Point mutations in a minibinder against PsbP

The target is the PsbP protein from Flavobacteriaceae.

Here is the target sequence: MKTRILTLALSFAMTFAFAQEMKTFTKDNYTIDYDTTWEISEQKIQPAVQFMILSDESTQAKDKFRENINLSAESLQGQELNAADYAKISLDQISVQIPGAKIITNESKKLNGIDCQEIIWSADFGNNMILKFKQVIFVRGGTGYALTFSSTTTEFDTYKESANKMLSSFKFVN

And here is the starting minibinder: MVIGKVLKLLKKVRKNPNAHFVVYLLFPIVEGMIEAADDDEEEELKEIAEELEELREEFEEKEKQ

Every structure and every effect described here comes from a computational prediction, and none has been confirmed by experiment.

We begin with P28L, in the binder's second helix, and the calculation is essentially indifferent to it. Proline rests against the target's Asn70. Leucine keeps that contact and reaches on to Thr148, while elsewhere the binder's Leu9 and Phe21 trade some partners. The gains and losses may simply cancel, and the starting design remains the parent sequence.

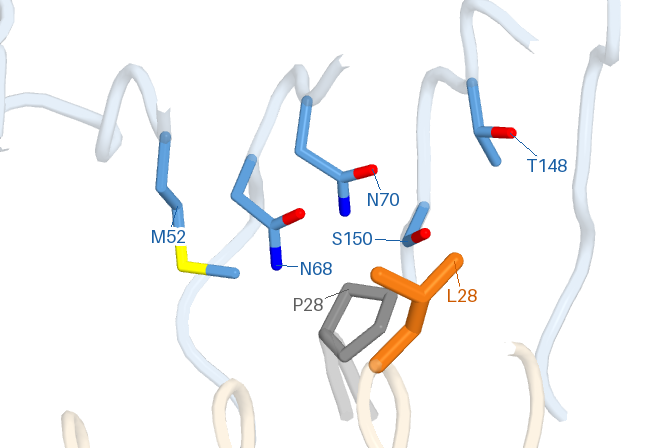
P28L, with the old side chain in gray, the new one in orange, and target residues including Asn70 and Thr148 in blue. These views use one predicted model apiece and draw its polar contacts as dashes; the text goes by what most predictions agree on, which may be fewer bonds.

N18L changes the loop leading into the second helix, and it comes out about level with the parent sequence. The backbone of the binder's Asn18 donates or accepts a hydrogen bond with the target's Gln93, whereas leucine only grazes that residue. The bond seems to be worth little, and we keep the asparagine.

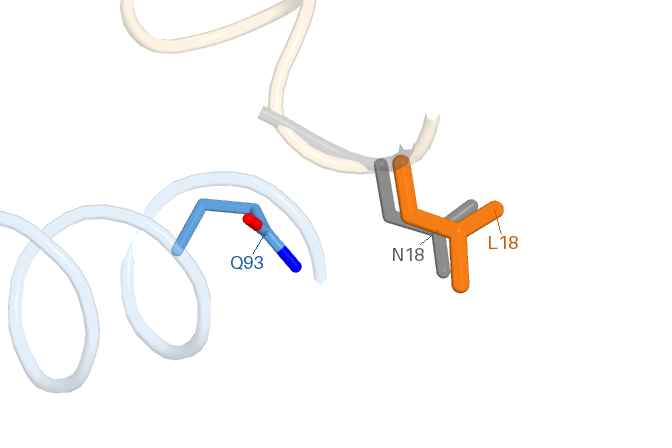
N18L beside the target's Gln93.

Now take I29F, in the second helix, which the calculation disfavors. The binder's Ile29 sits against a hydrophobic patch formed by the target's Phe125, Leu131 and Phe133. Phenylalanine is just as suited to oily surroundings, but this mutant cannot be placed reliably on the target. Perhaps the larger, rigid ring has the wrong shape for the space.

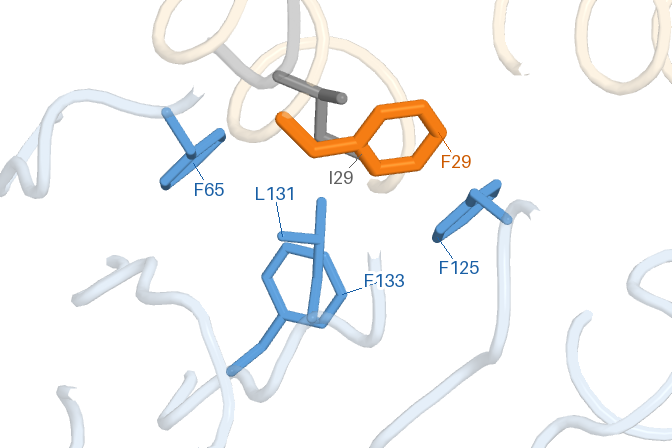
I29F among the target's Phe65, Phe125, Leu131 and Phe133.

One turn along the helix, G32Y is strongly disfavored. The binder's Gly32 comes close enough to the target's Arg66 for their backbones to share a hydrogen bond. With tyrosine there is no dependable model of the complex. A reasonable inference is that such a close approach relies on glycine having no side chain.

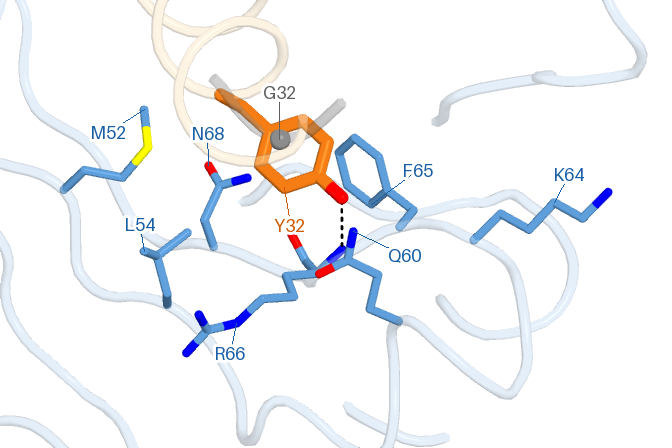
G32Y with the target's Met52, Leu54, Phe65, Arg66 and Asn68.

V22L adds a single carbon near the start of the second helix, and the calculation goes against it. Valine lies against the target's Gln93 and Gln97, while leucine shifts to Gln97 and Ile98. Next door, the binder's Phe21 loses the target's Ser90 and Ile94 and picks up Ile89. So the longer side chain may be nudging its aromatic neighbor out of place.

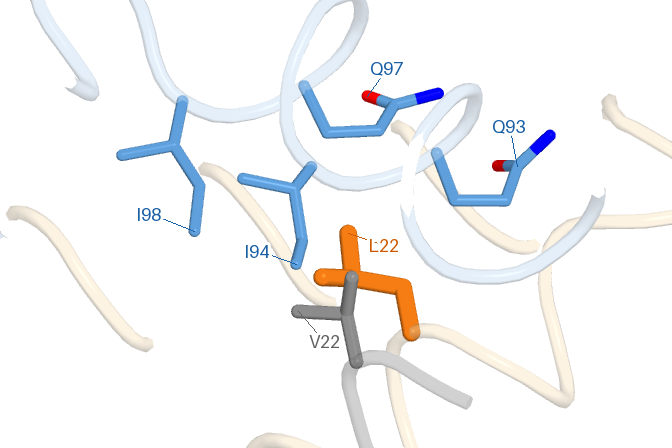
V22L next to the target's Gln93, Ile94, Gln97 and Ile98.

In the first helix, L9F makes no appreciable difference. Leucine touches the target's Gln97 and Ile98, and phenylalanine spreads across Ile98, Pro99 and Phe125. Meanwhile the hydrogen bond from the binder's His20 to the target's Glu74 disappears. There appears to be room for a ring here, but it brings no net benefit, so leucine stays.

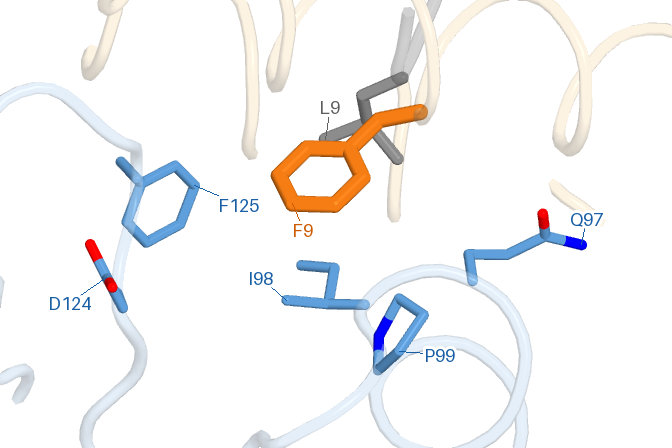
L9F with the target's Gln97, Ile98, Pro99 and Phe125.

Back in the second helix, the calculation strongly disfavors I29K. This mutation puts a positive charge where isoleucine meets the target's Phe125, Leu131 and Phe133, and no trustworthy arrangement of the two proteins emerges. Burying a charge against nonpolar groups is generally costly. Together with I29F, this suggests that the patch selects for both shape and hydrophobicity.

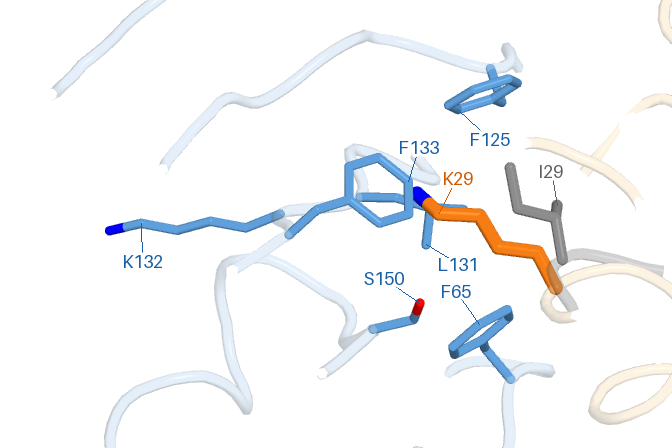
I29K overlaid on the pose of the parent sequence, with the target's Phe125, Leu131 and Phe133.

V22N, early in the same helix, is heavily disfavored as well. Asparagine is close to valine in size, and you might expect its amide to suit the target's Gln93 and Gln97. Yet the prediction cannot settle on a placement. Valine probably works as a compact nonpolar surface against those glutamines, and asparagine is also a poor helix former.

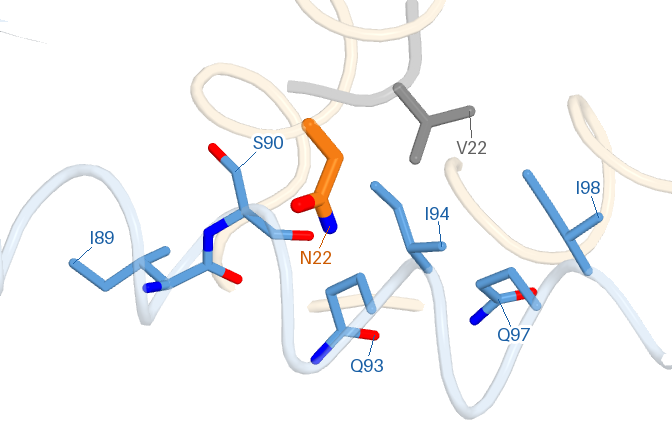
V22N near the target's Ser90, Gln93, Ile94 and Gln97.

G32W puts the largest side chain of all into the second helix, and it is disfavored, though less severely than G32Y. In place of glycine's backbone hydrogen bond with the target's Arg66, we again have an uncertain complex. Crowding is the likely problem, but the contacts do not tell us why tryptophan costs less than tyrosine.

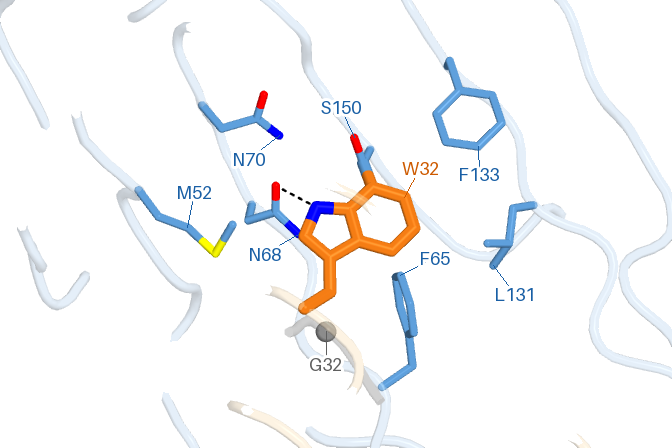
G32W with the target's Met52, Phe65, Asn68 and Phe133.

With K12Y, in the first helix, we get a mutant that the calculation disfavors. Lysine hydrogen bonds to the backbone of the target's Val96 and lies along Gln97. Tyrosine keeps only the Gln97 contact, and the binder's Phe21 also comes away from the target's Ile94 and Ala146. A flexible chain tipped with an amine may reach that backbone more easily than a stiff ring can.

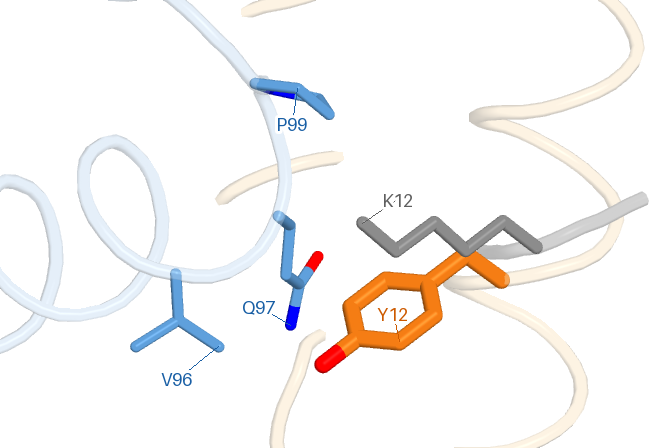
K12Y beside the target's Val96, Gln97 and Pro99.

M33E, toward the end of the second helix, is disfavored by a wide margin. Methionine nestles against the target's Phe65 and Met129, both nonpolar. Glutamate has a similar reach but ends in a carboxylate, and the mutant has no convincing position on the target. Presumably this surface cannot compensate the charge for the water it would lose.

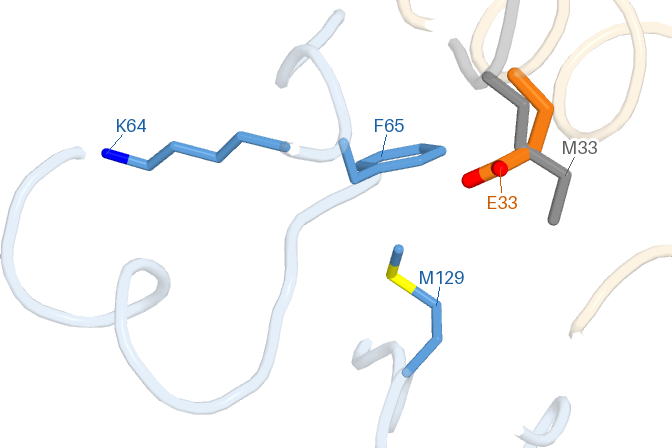
M33E with the target's Lys64, Phe65 and Met129.

D38W lies in the loop between the second and third helices, and the calculation disfavors it. Aspartate only brushes the target's Lys64, yet with tryptophan the placement of the binder becomes doubtful. So light a contact hardly explains the result, although losing a negative charge near that lysine could contribute. Our parent sequence is still the starting design.

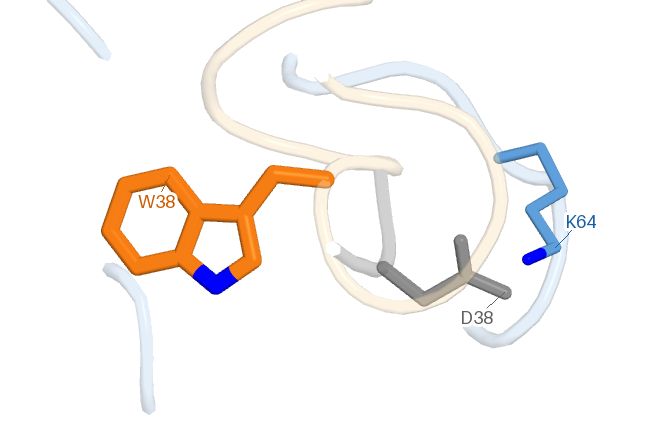
D38W overlaid on the pose of the parent sequence, next to the target's Lys64.

P28A, in the middle of the second helix, is favored by the calculation. Where proline presses on the target's Asn70, alanine only skims Met52, Asn68 and Asn70. Elsewhere the binder's Phe21 gains the target's Gln135, its Arg56 gains the target's Pro47, and its His20 loses the hydrogen bond to the target's Glu74.

Why would a lighter touch help? Proline strains a helix, whereas alanine suits one very well. But leucine also removes the proline, and brings the same new contacts for the binder's Phe21 and Arg56, without any benefit. The advantage may therefore lie in relaxing the helix while keeping the side chain small. This mutant becomes the parent sequence.

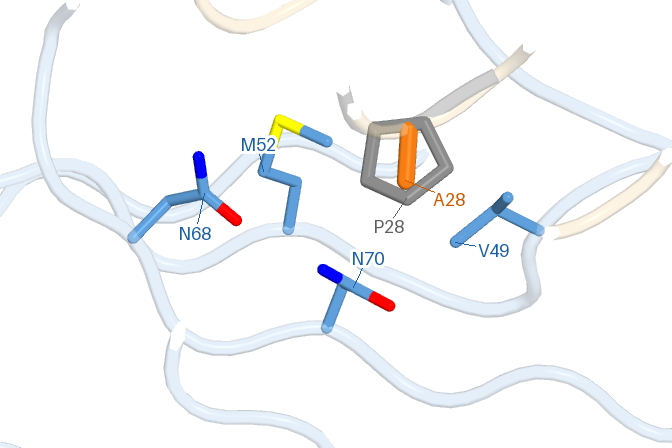
P28A with the target's Val49, Met52, Asn68 and Asn70.

On that background, G32M in the second helix is strongly disfavored. Methionine preserves glycine's backbone hydrogen bond with the target's Arg66 and adds packing against Met52, Leu54, Phe65, Arg66 and Asn68. However, the binder's Phe21, Tyr24 and Glu31 lose the target's Tyr86, Ser72 and Met52, respectively. The side chain may act as a wedge that shifts the helix, which would also fit the tyrosine and tryptophan results. Extra local contact can come at the expense of the wider interface.

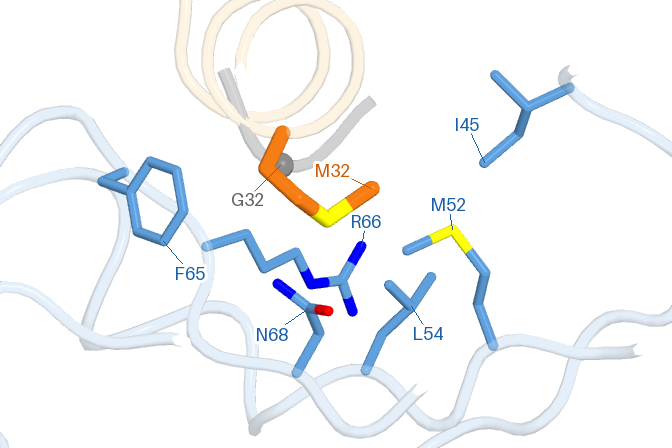
G32M among the target's Met52, Leu54, Phe65, Arg66 and Asn68.

For L25F, also in the second helix, the calculation is again strongly unfavorable. Leucine sits against the target's Trp121 and Phe133. Phenylalanine retains both and adds Ile98, but the binder's Phe21, Tyr24 and Phe27 part from the target's Gln135, Ser72 and Ile45, respectively. It looks as though extra bulk in a well-filled spot disturbs the neighbors, so we keep leucine.

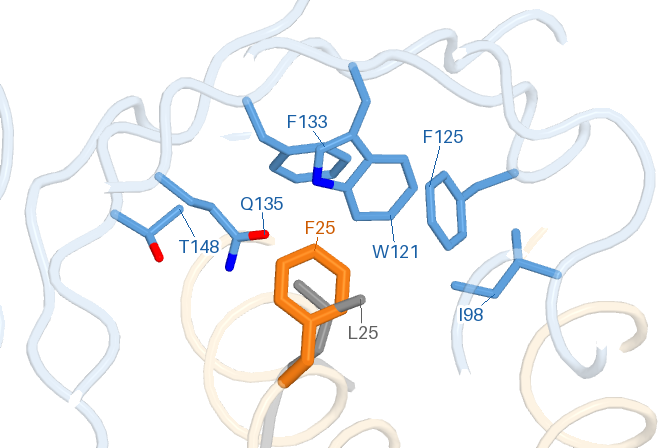
L25F with the target's Ile98, Trp121, Phe133 and Gln135.

V22G removes a side chain from the second helix, and it is sharply disfavored. In the current parent sequence, valine contacts the target's Gln93, Ile94 and Gln97. Glycine has nothing to offer them and tends to loosen a helix, and the modelled complex is unreliable. With leucine and asparagine also disfavored, this site seems to call for a nonpolar group of just about valine's size.

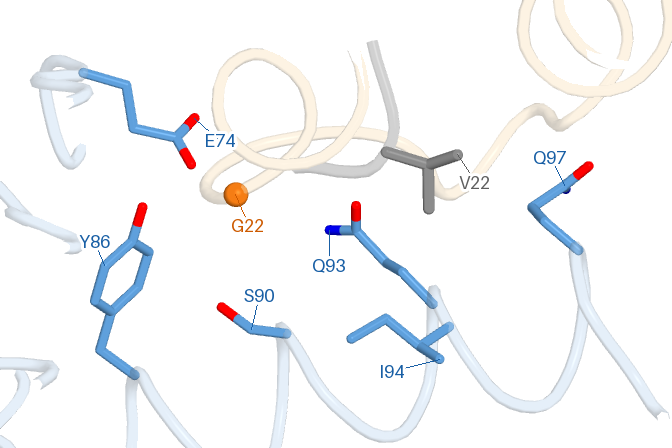
V22G overlaid on the pose of the parent sequence, with the target's Gln93, Ile94 and Gln97.

At the start of the second helix we have H20L, which the calculation strongly favors. In the parent sequence, the binder's His20 makes a hydrogen bond through its backbone to the target's Gln93 and no longer bonds to Glu74. Leucine instead lies against that glutamate. Elsewhere, the binder's Leu9 loses the target's Ile98, and its Glu63 loses a hydrogen bond to the target's Gln77.

Leucine beside an acid may seem odd, but glutamate has a nonpolar stem that leucine can cover. Leucine also forms helices more readily than histidine does. Either could help, though the contacts alone do not account for so large an effect. We carry H20L forward with P28A as the new parent sequence.

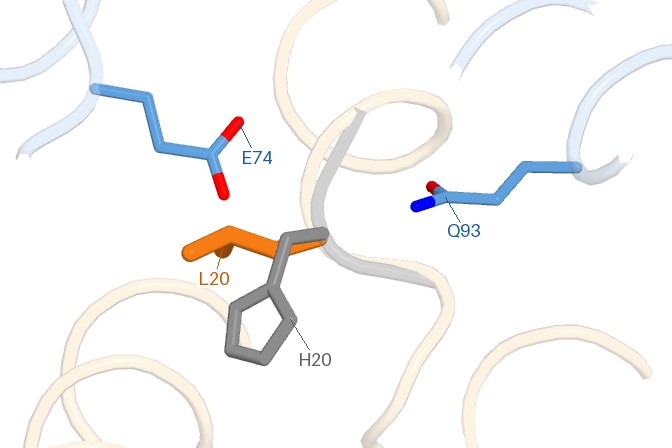
H20L beside the target's Glu74 and Gln93.

N18S, in the loop just before that helix, is neither favored nor disfavored. By now the asparagine makes only glancing contact with the target's Gln93, and serine restores the backbone hydrogen bond to it. Losing this bond in N18L makes little difference, and so does regaining it here, which suggests that it is dispensable. The parent sequence is unchanged.

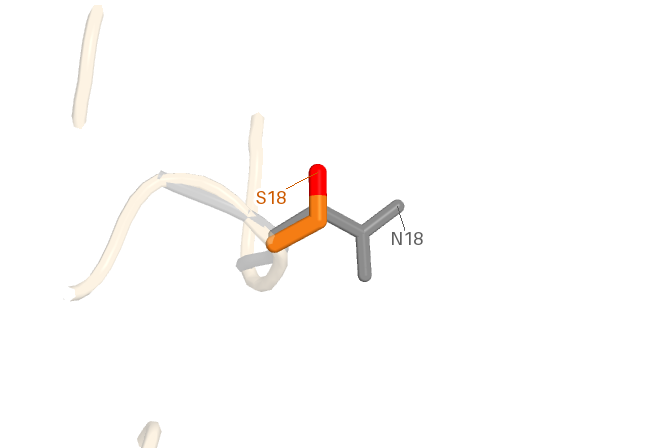
N18S, with no target residue near enough to be drawn.

E63D shortens a side chain near the end of the third helix, and the calculation treats it as roughly neutral. Glutamate and aspartate both touch the target's Gln77, and both hold a negative charge close to the target's Glu74. Any repulsion presumably persists, and the mutation is not kept.

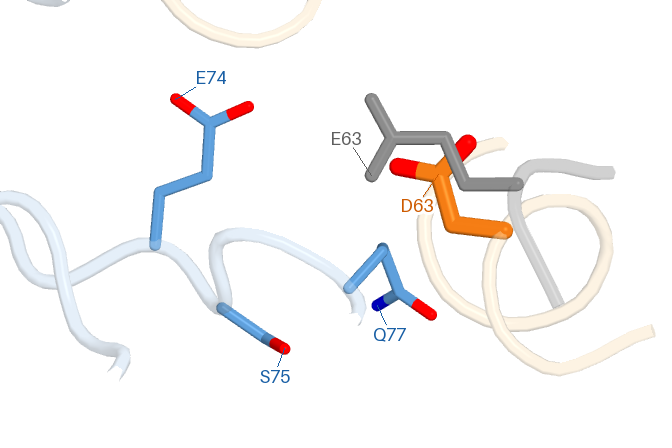
E63D with the target's Glu74, Ser75 and Gln77.

The best design overall therefore carries P28A and H20L. The calculation strongly favors it over the starting design, and its interface is predicted with confidence.

Here is its sequence: MVIGKVLKLLKKVRKNPNALFVVYLLFAIVEGMIEAADDDEEEELKEIAEELEELREEFEEKEKQ

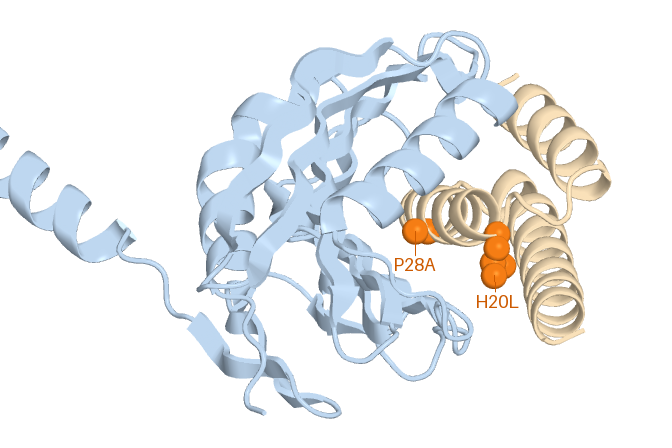
The whole final complex, with the target in pale blue, the binder in pale orange, and the binder's Leu20 and Ala28 side chains as orange spheres.

So what does this target want from a binder? The predictions favor a closely fitted second helix with nonpolar side chains of well-matched size. The binder's Val22 meets the target's Gln93 and Gln97, its Leu25 meets Trp121, its Ile29 meets Phe125, Leu131 and Phe133, and its Met33 meets Phe65 and Met129. The binder's Phe21 also lies against the target's Tyr86, Ser90, Ile94 and Ala146, although no mutant tests it directly. Along the same helix, the predictions prefer leucine at position 20, a small, helix-friendly alanine at 28, and glycine at 32, where the two backbones meet.

Around that core, they favor keeping the binder's Lys12 for its hydrogen bond to the target's Val96, and its Asp38, which forms a salt bridge with the target's Lys64 in the final model. Binder positions 9, 18 and 63 tolerate the substitutions tried. For predicted binding, the things to avoid are extra bulk at 22, 25, 29 and 32, charge at 29 and 33, a polar or missing side chain at 22, and large aromatic rings in place of the charged residues at 12 and 38.